# Designing a nanobody against an asparaginase/glutaminase C-terminal domain

The starting design is a 119-residue nanobody, modelled against a helical surface and neighbouring loops of an asparaginase/glutaminase C-terminal domain-containing protein from a Chloroflexota bacterium.

Target sequence: MSNHDTLPRVDIVYAYGGSDRLLIDAVRENRSDGMVMSGFGSGTFPPIMLEAGSDSIKEGMAVVLASRSTAGRIVSTPKTSKLGFVVADNLHPQKARILLMLSLTLTSDVVVIQEFFDEF

Starting nanobody: QVQLAETGGGLVQPGGARTLSCAASESVLSFNLMGWYRQAPGKPRELVAEISETGSTMYGDSLKGRFTISRDNAANTVNLQMNNLAPEDTALYYCNALRILRRGLHEYWGQGTQVTVSS

Residues are numbered sequentially along each chain, not by an antibody scheme. All structures and outcomes here are computed, not measured.

The nanobody's CDR1 rests on target Gln94 and Ile98, while CDR3 covers a hydrophobic patch that includes Ile98, Met101 and Leu102. CDR2 lies against target Arg68 and His92 to Gln94. Binder Glu53 forms a salt bridge with target Arg97, and binder Tyr37 and Glu107 both engage target Lys95.

Each trial mutates the baseline, the best design so far.

## Trial 1: Asn32Asp

Asn32 in CDR1 packs against target Ile98. The mutant underperforms in silico and has no reliable pose. Aspartate keeps the shape but adds a charge, which is probably costly beside a hydrophobic side chain.

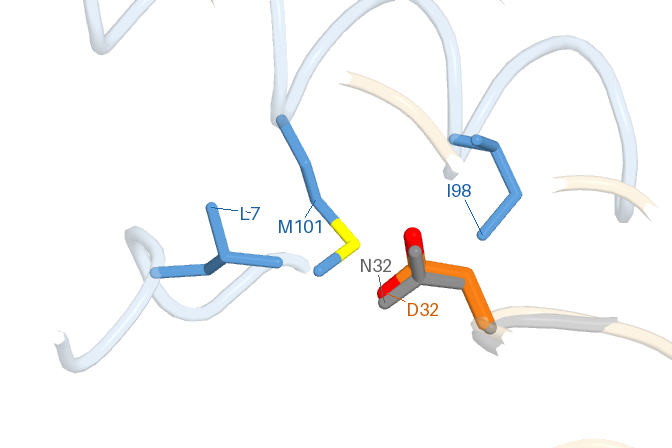
Asn32Asp, laid onto the earlier pose near target Leu7, Ile98 and Met101, with the old side chain gray, the new one orange and target residues blue. These views use one predicted model apiece and draw its polar contacts as dashes; a bond that most other predictions lack is treated as absent in the text.

## Trial 2: Glu53Thr, Ile100Phe and Gly104Ser

Glu53 pairs with target Arg97. In CDR3, Ile100 sits against target Leu7, Ile98, Met101 and Leu102, and Gly104 grazes Leu102. Together these mutations are predicted to weaken binding, and the placement becomes uncertain. Lost charge or aromatic bulk could be responsible, but the effects cannot be separated.

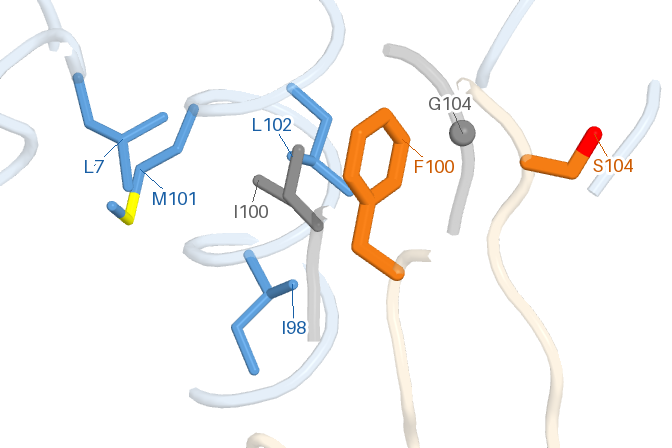
Ile100Phe and Gly104Ser with target Leu7, Ile98, Met101 and Leu102.

## Trial 3: Glu53Asn

Here the CDR2 partner of target Arg97 changes alone. The design scores below the baseline, without a dependable pose. Asparagine is shorter and neutral, so losing the salt bridge is the likely cause.

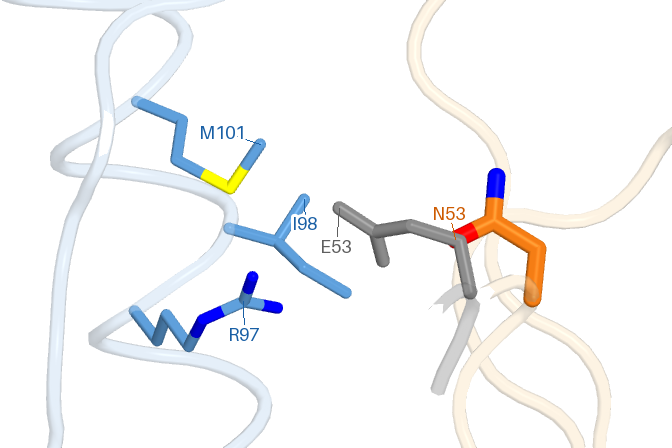
Glu53Asn beside target Arg97, Ile98 and Met101.

## Trial 4: Ile100Leu

Ile100, on the target's hydrophobic patch, becomes its isomer. The predicted effect is negative, and the nanobody is no longer placed with confidence. Leucine branches one carbon farther from the backbone, which suggests that the patch selects for shape as well as hydrophobicity.

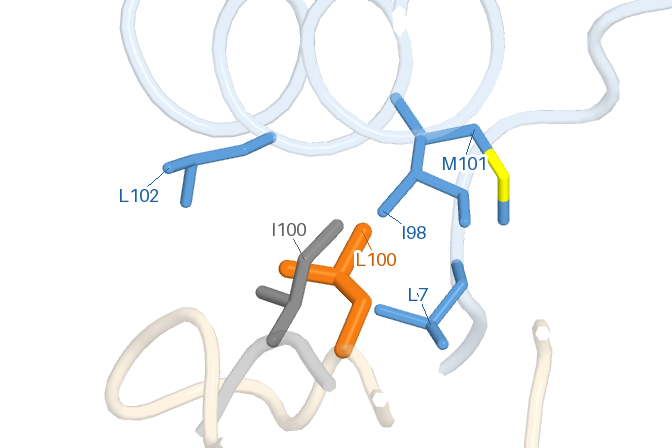
Ile100Leu against target Leu7, Ile98, Met101 and Leu102.

## Trial 5: Ser52Gln

Ser52 in CDR2 only brushes target Gln94 and Arg97. Glutamine is predicted to be damaging, and no convincing complex emerges. A residue with little contact can still occupy a tight space, and the longer side chain may not fit.

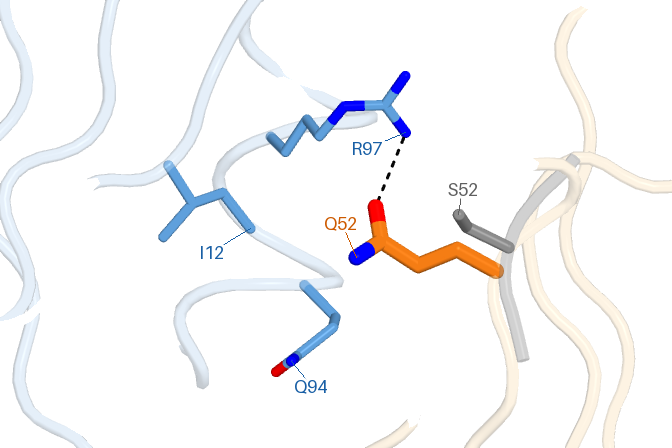
Ser52Gln near target Ile12, Gln94 and Arg97.

## Trial 6: Ser52Phe, Ser56Ala and Thr57Tyr

These CDR2 residues all lightly touch target Gln94, and Ser52 also reaches Arg97. The combination underperforms in silico, leaving the pose unresolved. Crowding at position 52 would agree with the previous trial, though either accompanying mutation could contribute.

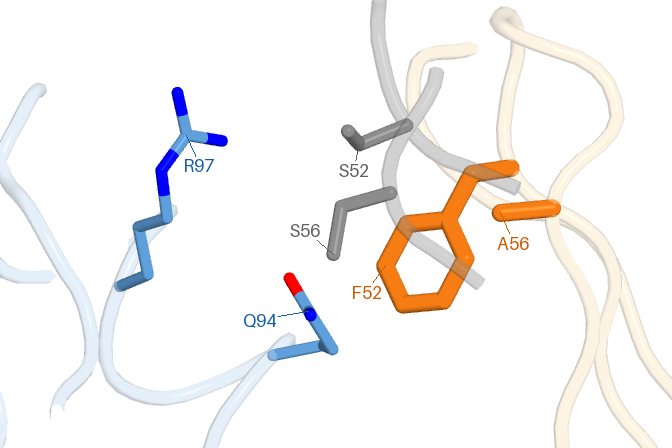
Ser52Phe and Ser56Ala beside target Gln94 and Arg97.

## Trial 7: Arg103Leu

Arg103 in CDR3 leans on target Leu106. Leucine is predicted to be tolerated, with no gain. It makes no lasting contact with the target, so the original packing appears dispensable. The baseline keeps arginine.

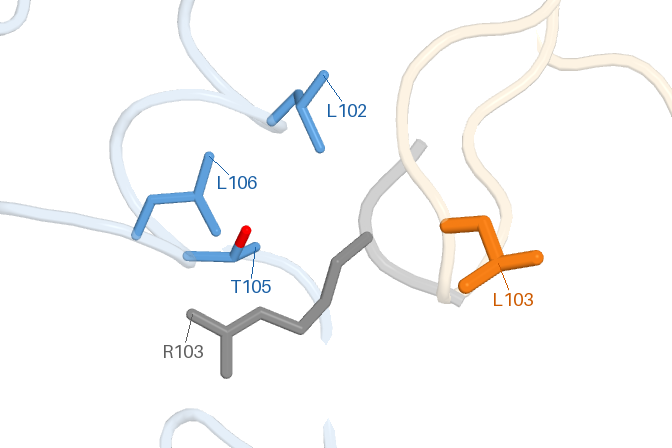
Arg103Leu near target Leu102, Thr105 and Leu106.

## Trial 8: Gly104Lys

Gly104 in CDR3 makes only glancing contact with target Leu102. This mutant scores far above the starting design and becomes the baseline. Lysine also just grazes Leu102, so contacts do not explain the gain. Replacing glycine might stiffen the loop, but the earlier serine, tested alongside other mutations, cannot confirm that.

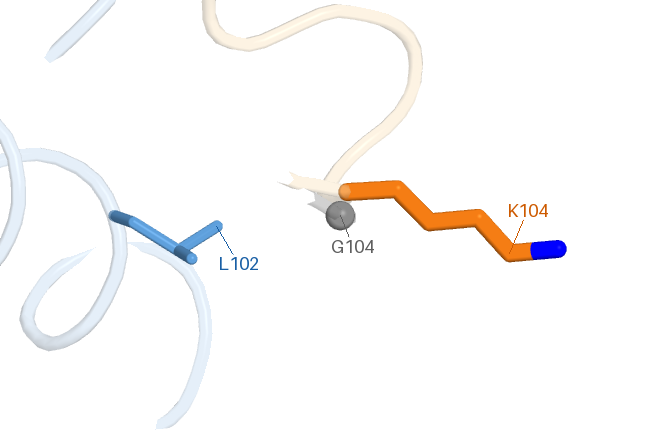
Gly104Lys next to target Leu102.

## Trial 9: Glu53Pro

Proline replaces the glutamate that pairs with target Arg97. The predicted effect is strongly negative, with no trustworthy pose. Like threonine and asparagine, proline cannot form the salt bridge, and its ring may also distort CDR2.

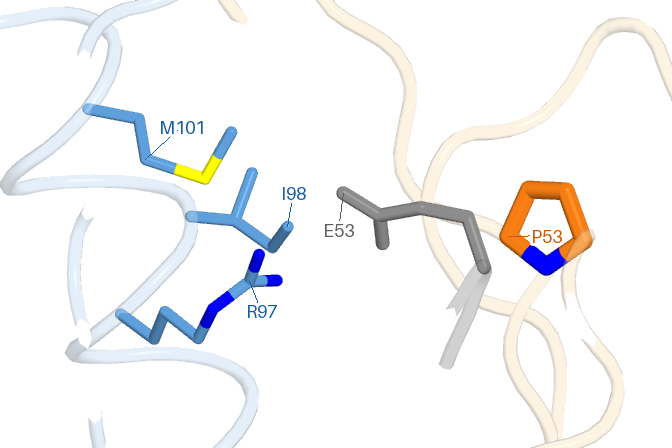
Glu53Pro with target Arg97, Ile98 and Met101.

## Trial 10: Met58Gln

Met58 in CDR2 packs on target Arg68, His92, Pro93 and Gln94. The mutant scores level with the baseline and is not kept. Gln58 hydrogen-bonds to the Arg68 backbone. Elsewhere, binder Asp61 meets target Ser69, and binder Arg103 bonds to the backbone of target Thr105. These contacts may simply offset the lost packing.

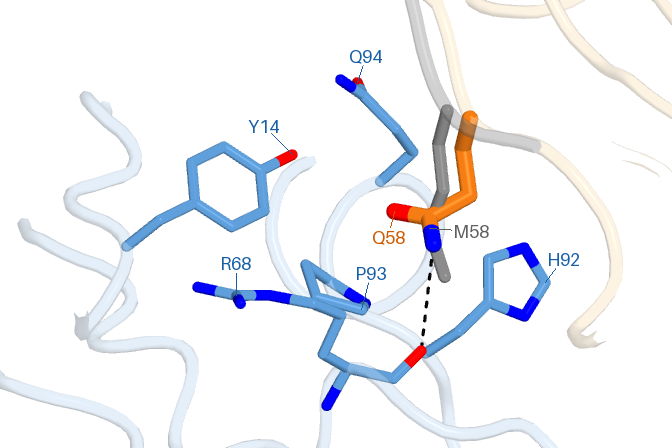
Met58Gln among target Tyr14, Arg68, His92, Pro93 and Gln94.

## Trial 11: Glu50Asp

Glu50 in CDR2 hydrogen-bonds to target His92 and packs on His92 and Gln94. Shortening it is predicted to strengthen binding, and Asp50 joins Lys104 in the baseline.

Aspartate packs on Gln94 and moves the hydrogen bond there. Target Lys95 also gains packing from binder Tyr37 and Leu98, and a hydrogen bond from binder Asn96. The shorter acid may let the surfaces settle closer together.

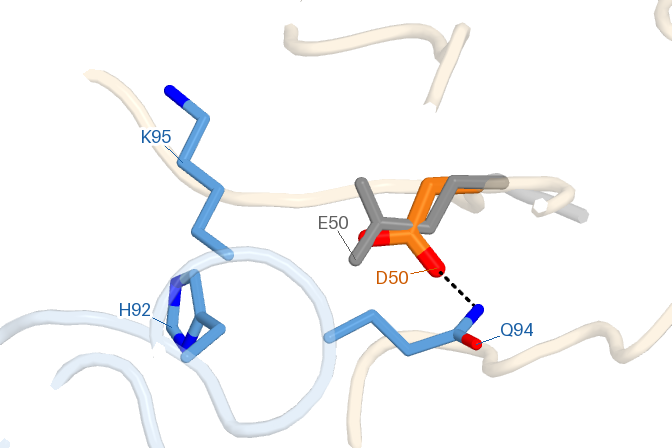
Glu50Asp beside target His92, Gln94 and Lys95.

## Trial 12: Asp50Asn

Asp50, now bonded to target Gln94, becomes the corresponding amide. The design scores far below the baseline and loses its well-defined pose. Since size hardly changes, the site probably needs the carboxylate, for its charge or for having both oxygens available as hydrogen-bond acceptors.

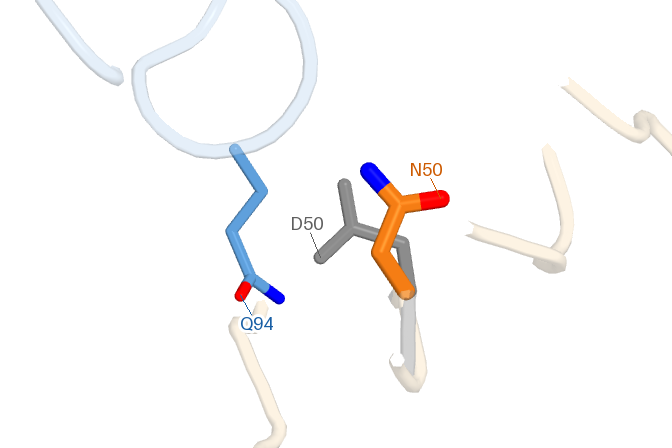
Asp50Asn, laid onto the earlier pose, with target Gln94.

## Trial 13: Ser52Ala

This mutation removes the hydroxyl from Ser52, which skims target Gln94 and Arg97. The predicted effect is neutral, and serine stays. Alanine keeps the same light contacts. Set beside glutamine and phenylalanine, it suggests that small size matters more here than polarity.

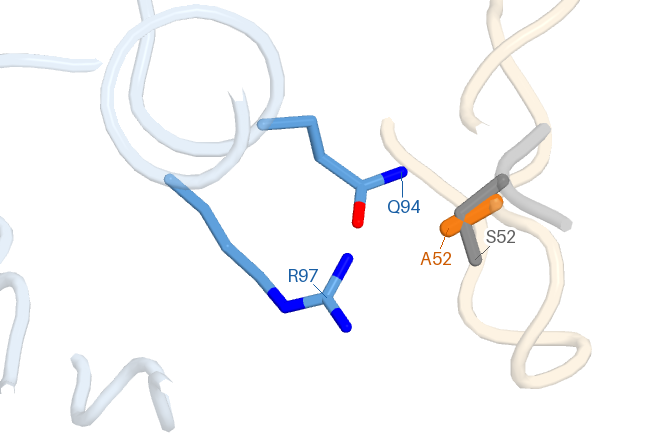
Ser52Ala near target Gln94 and Arg97.

## Trial 14: Glu107Asp

Glu107 in CDR3 forms a salt bridge with target Lys95. Aspartate is predicted to be tolerated, but offers no advantage and is not adopted. The bridge survives, although binder Tyr37 loses its hydrogen bond to Lys95. The flexible lysine can presumably reach either acid.

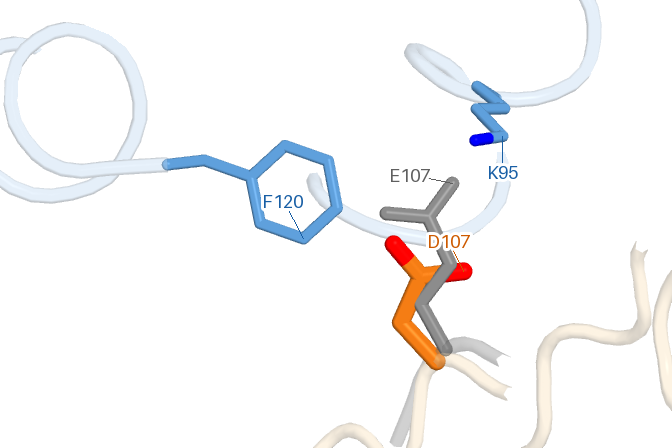
Glu107Asp with target Lys95 and Phe120.

## Trial 15: Met58Ala

Alanine trims the side chain lying across target Arg68, His92, Pro93 and Gln94. Predicted binding is essentially unchanged, so the baseline stands. Ala58 packs only on Gln94, and binder Asn96 loses its bond to target Lys95. Methionine's broad contact apparently contributes little.

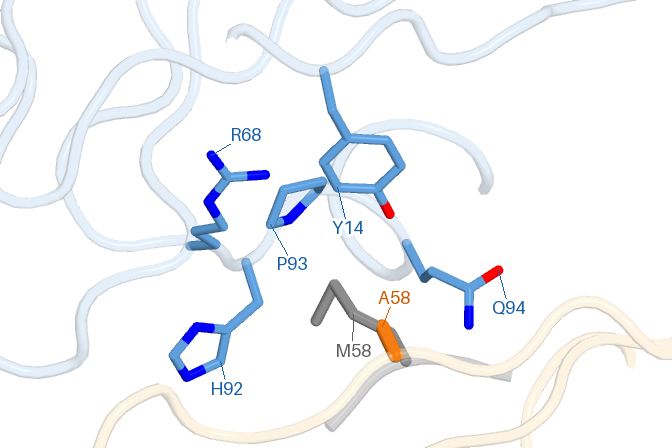
Met58Ala among target Tyr14, Arg68, His92, Pro93 and Gln94.

## Trial 16: Met58Phe, Leu101Ala and Leu105Ile

Met58 still covers the target surface around His92. In CDR3, Leu101 has no consistent target contact, and Leu105 packs on target Phe120. The combination outperforms the baseline in silico, and all three mutations are carried forward.

Phe58 keeps methionine's partners and adds target Tyr14 and Thr70. Ile105 keeps Phe120 and adds target Ile98, Leu99 and Leu102, while Ala101 stays clear of the target. Binder Leu33 packs on Ile98, Asp50 bonds to His92, and Asp61 bonds to the Thr70 backbone. In exchange, binder Tyr37 stops packing on target Lys95, Asn96 loses its bond there, and Leu98 leaves target Ile98.

Broader hydrophobic packing is a plausible explanation, but no single mutation can be credited.

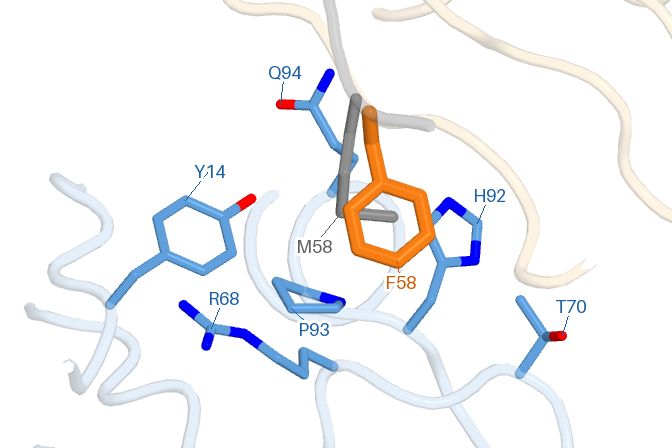
Met58Phe against target Tyr14, Arg68, Thr70, His92, Pro93 and Gln94.

## Trial 17: Glu107Gln

In this baseline, Glu107 is only in marginal contact with target Lys95. Glutamine is predicted to weaken binding and is not kept. It has no stable target contact, and binder Phe58 loses target Tyr14. Since aspartate was tolerated earlier, negative charge near Lys95 may help even without a close salt bridge.

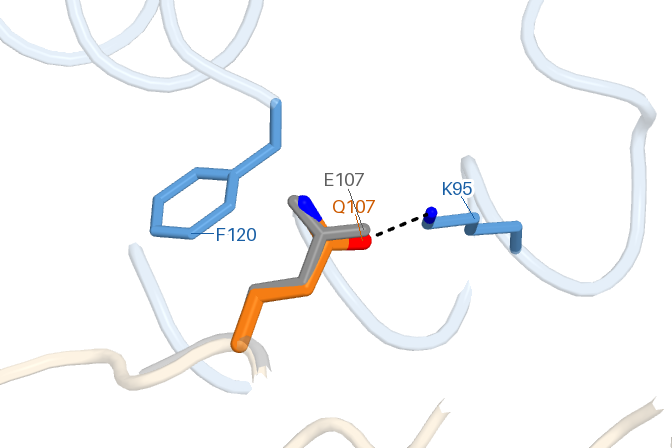
Glu107Gln near target Lys95 and Phe120, with the old binder laid onto the new pose.

## The resulting design

The best design comes from trial 16 and carries Glu50Asp, Met58Phe, Leu101Ala, Gly104Lys and Leu105Ile. It scores far above the starting nanobody, and its interface is predicted with confidence.

Final nanobody: QVQLAETGGGLVQPGGARTLSCAASESVLSFNLMGWYRQAPGKPRELVADISETGSTFYGDSLKGRFTISRDNAANTVNLQMNNLAPEDTALYYCNALRIARRKIHEYWGQGTQVTVSS

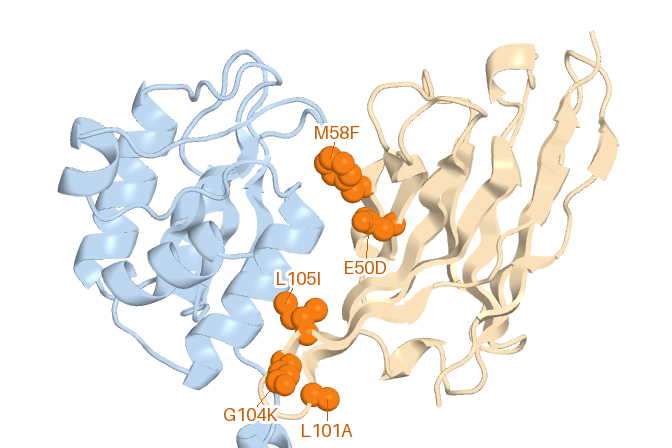
The whole final complex, with the target pale blue, the binder pale orange and side chains that differ from the start shown as orange spheres.

## What this target wants from a binder

The predictions favor hydrophobic cover for the target helix around Ile98 and Leu102, with isoleucine preferred over leucine at binder position 100. Ile105 extends that cover, and Phe58 spreads across the surface around target His92, although these two are supported only in combination with Ala101. Lysine at 104 is strongly favored over glycine, for reasons the contacts do not reveal.

On the polar side, they favor acids in the binder: Asp50 facing target His92 and Gln94, Glu53 facing Arg97, and glutamate or aspartate at 107 near Lys95. Position 52 is best kept small, while 103 accepts either arginine or leucine.

The changes predicted to be damaging, and so best avoided, are neutralizing those acids, adding bulk at 52, reshaping Ile100, and placing a negative charge at 32 beside target Ile98.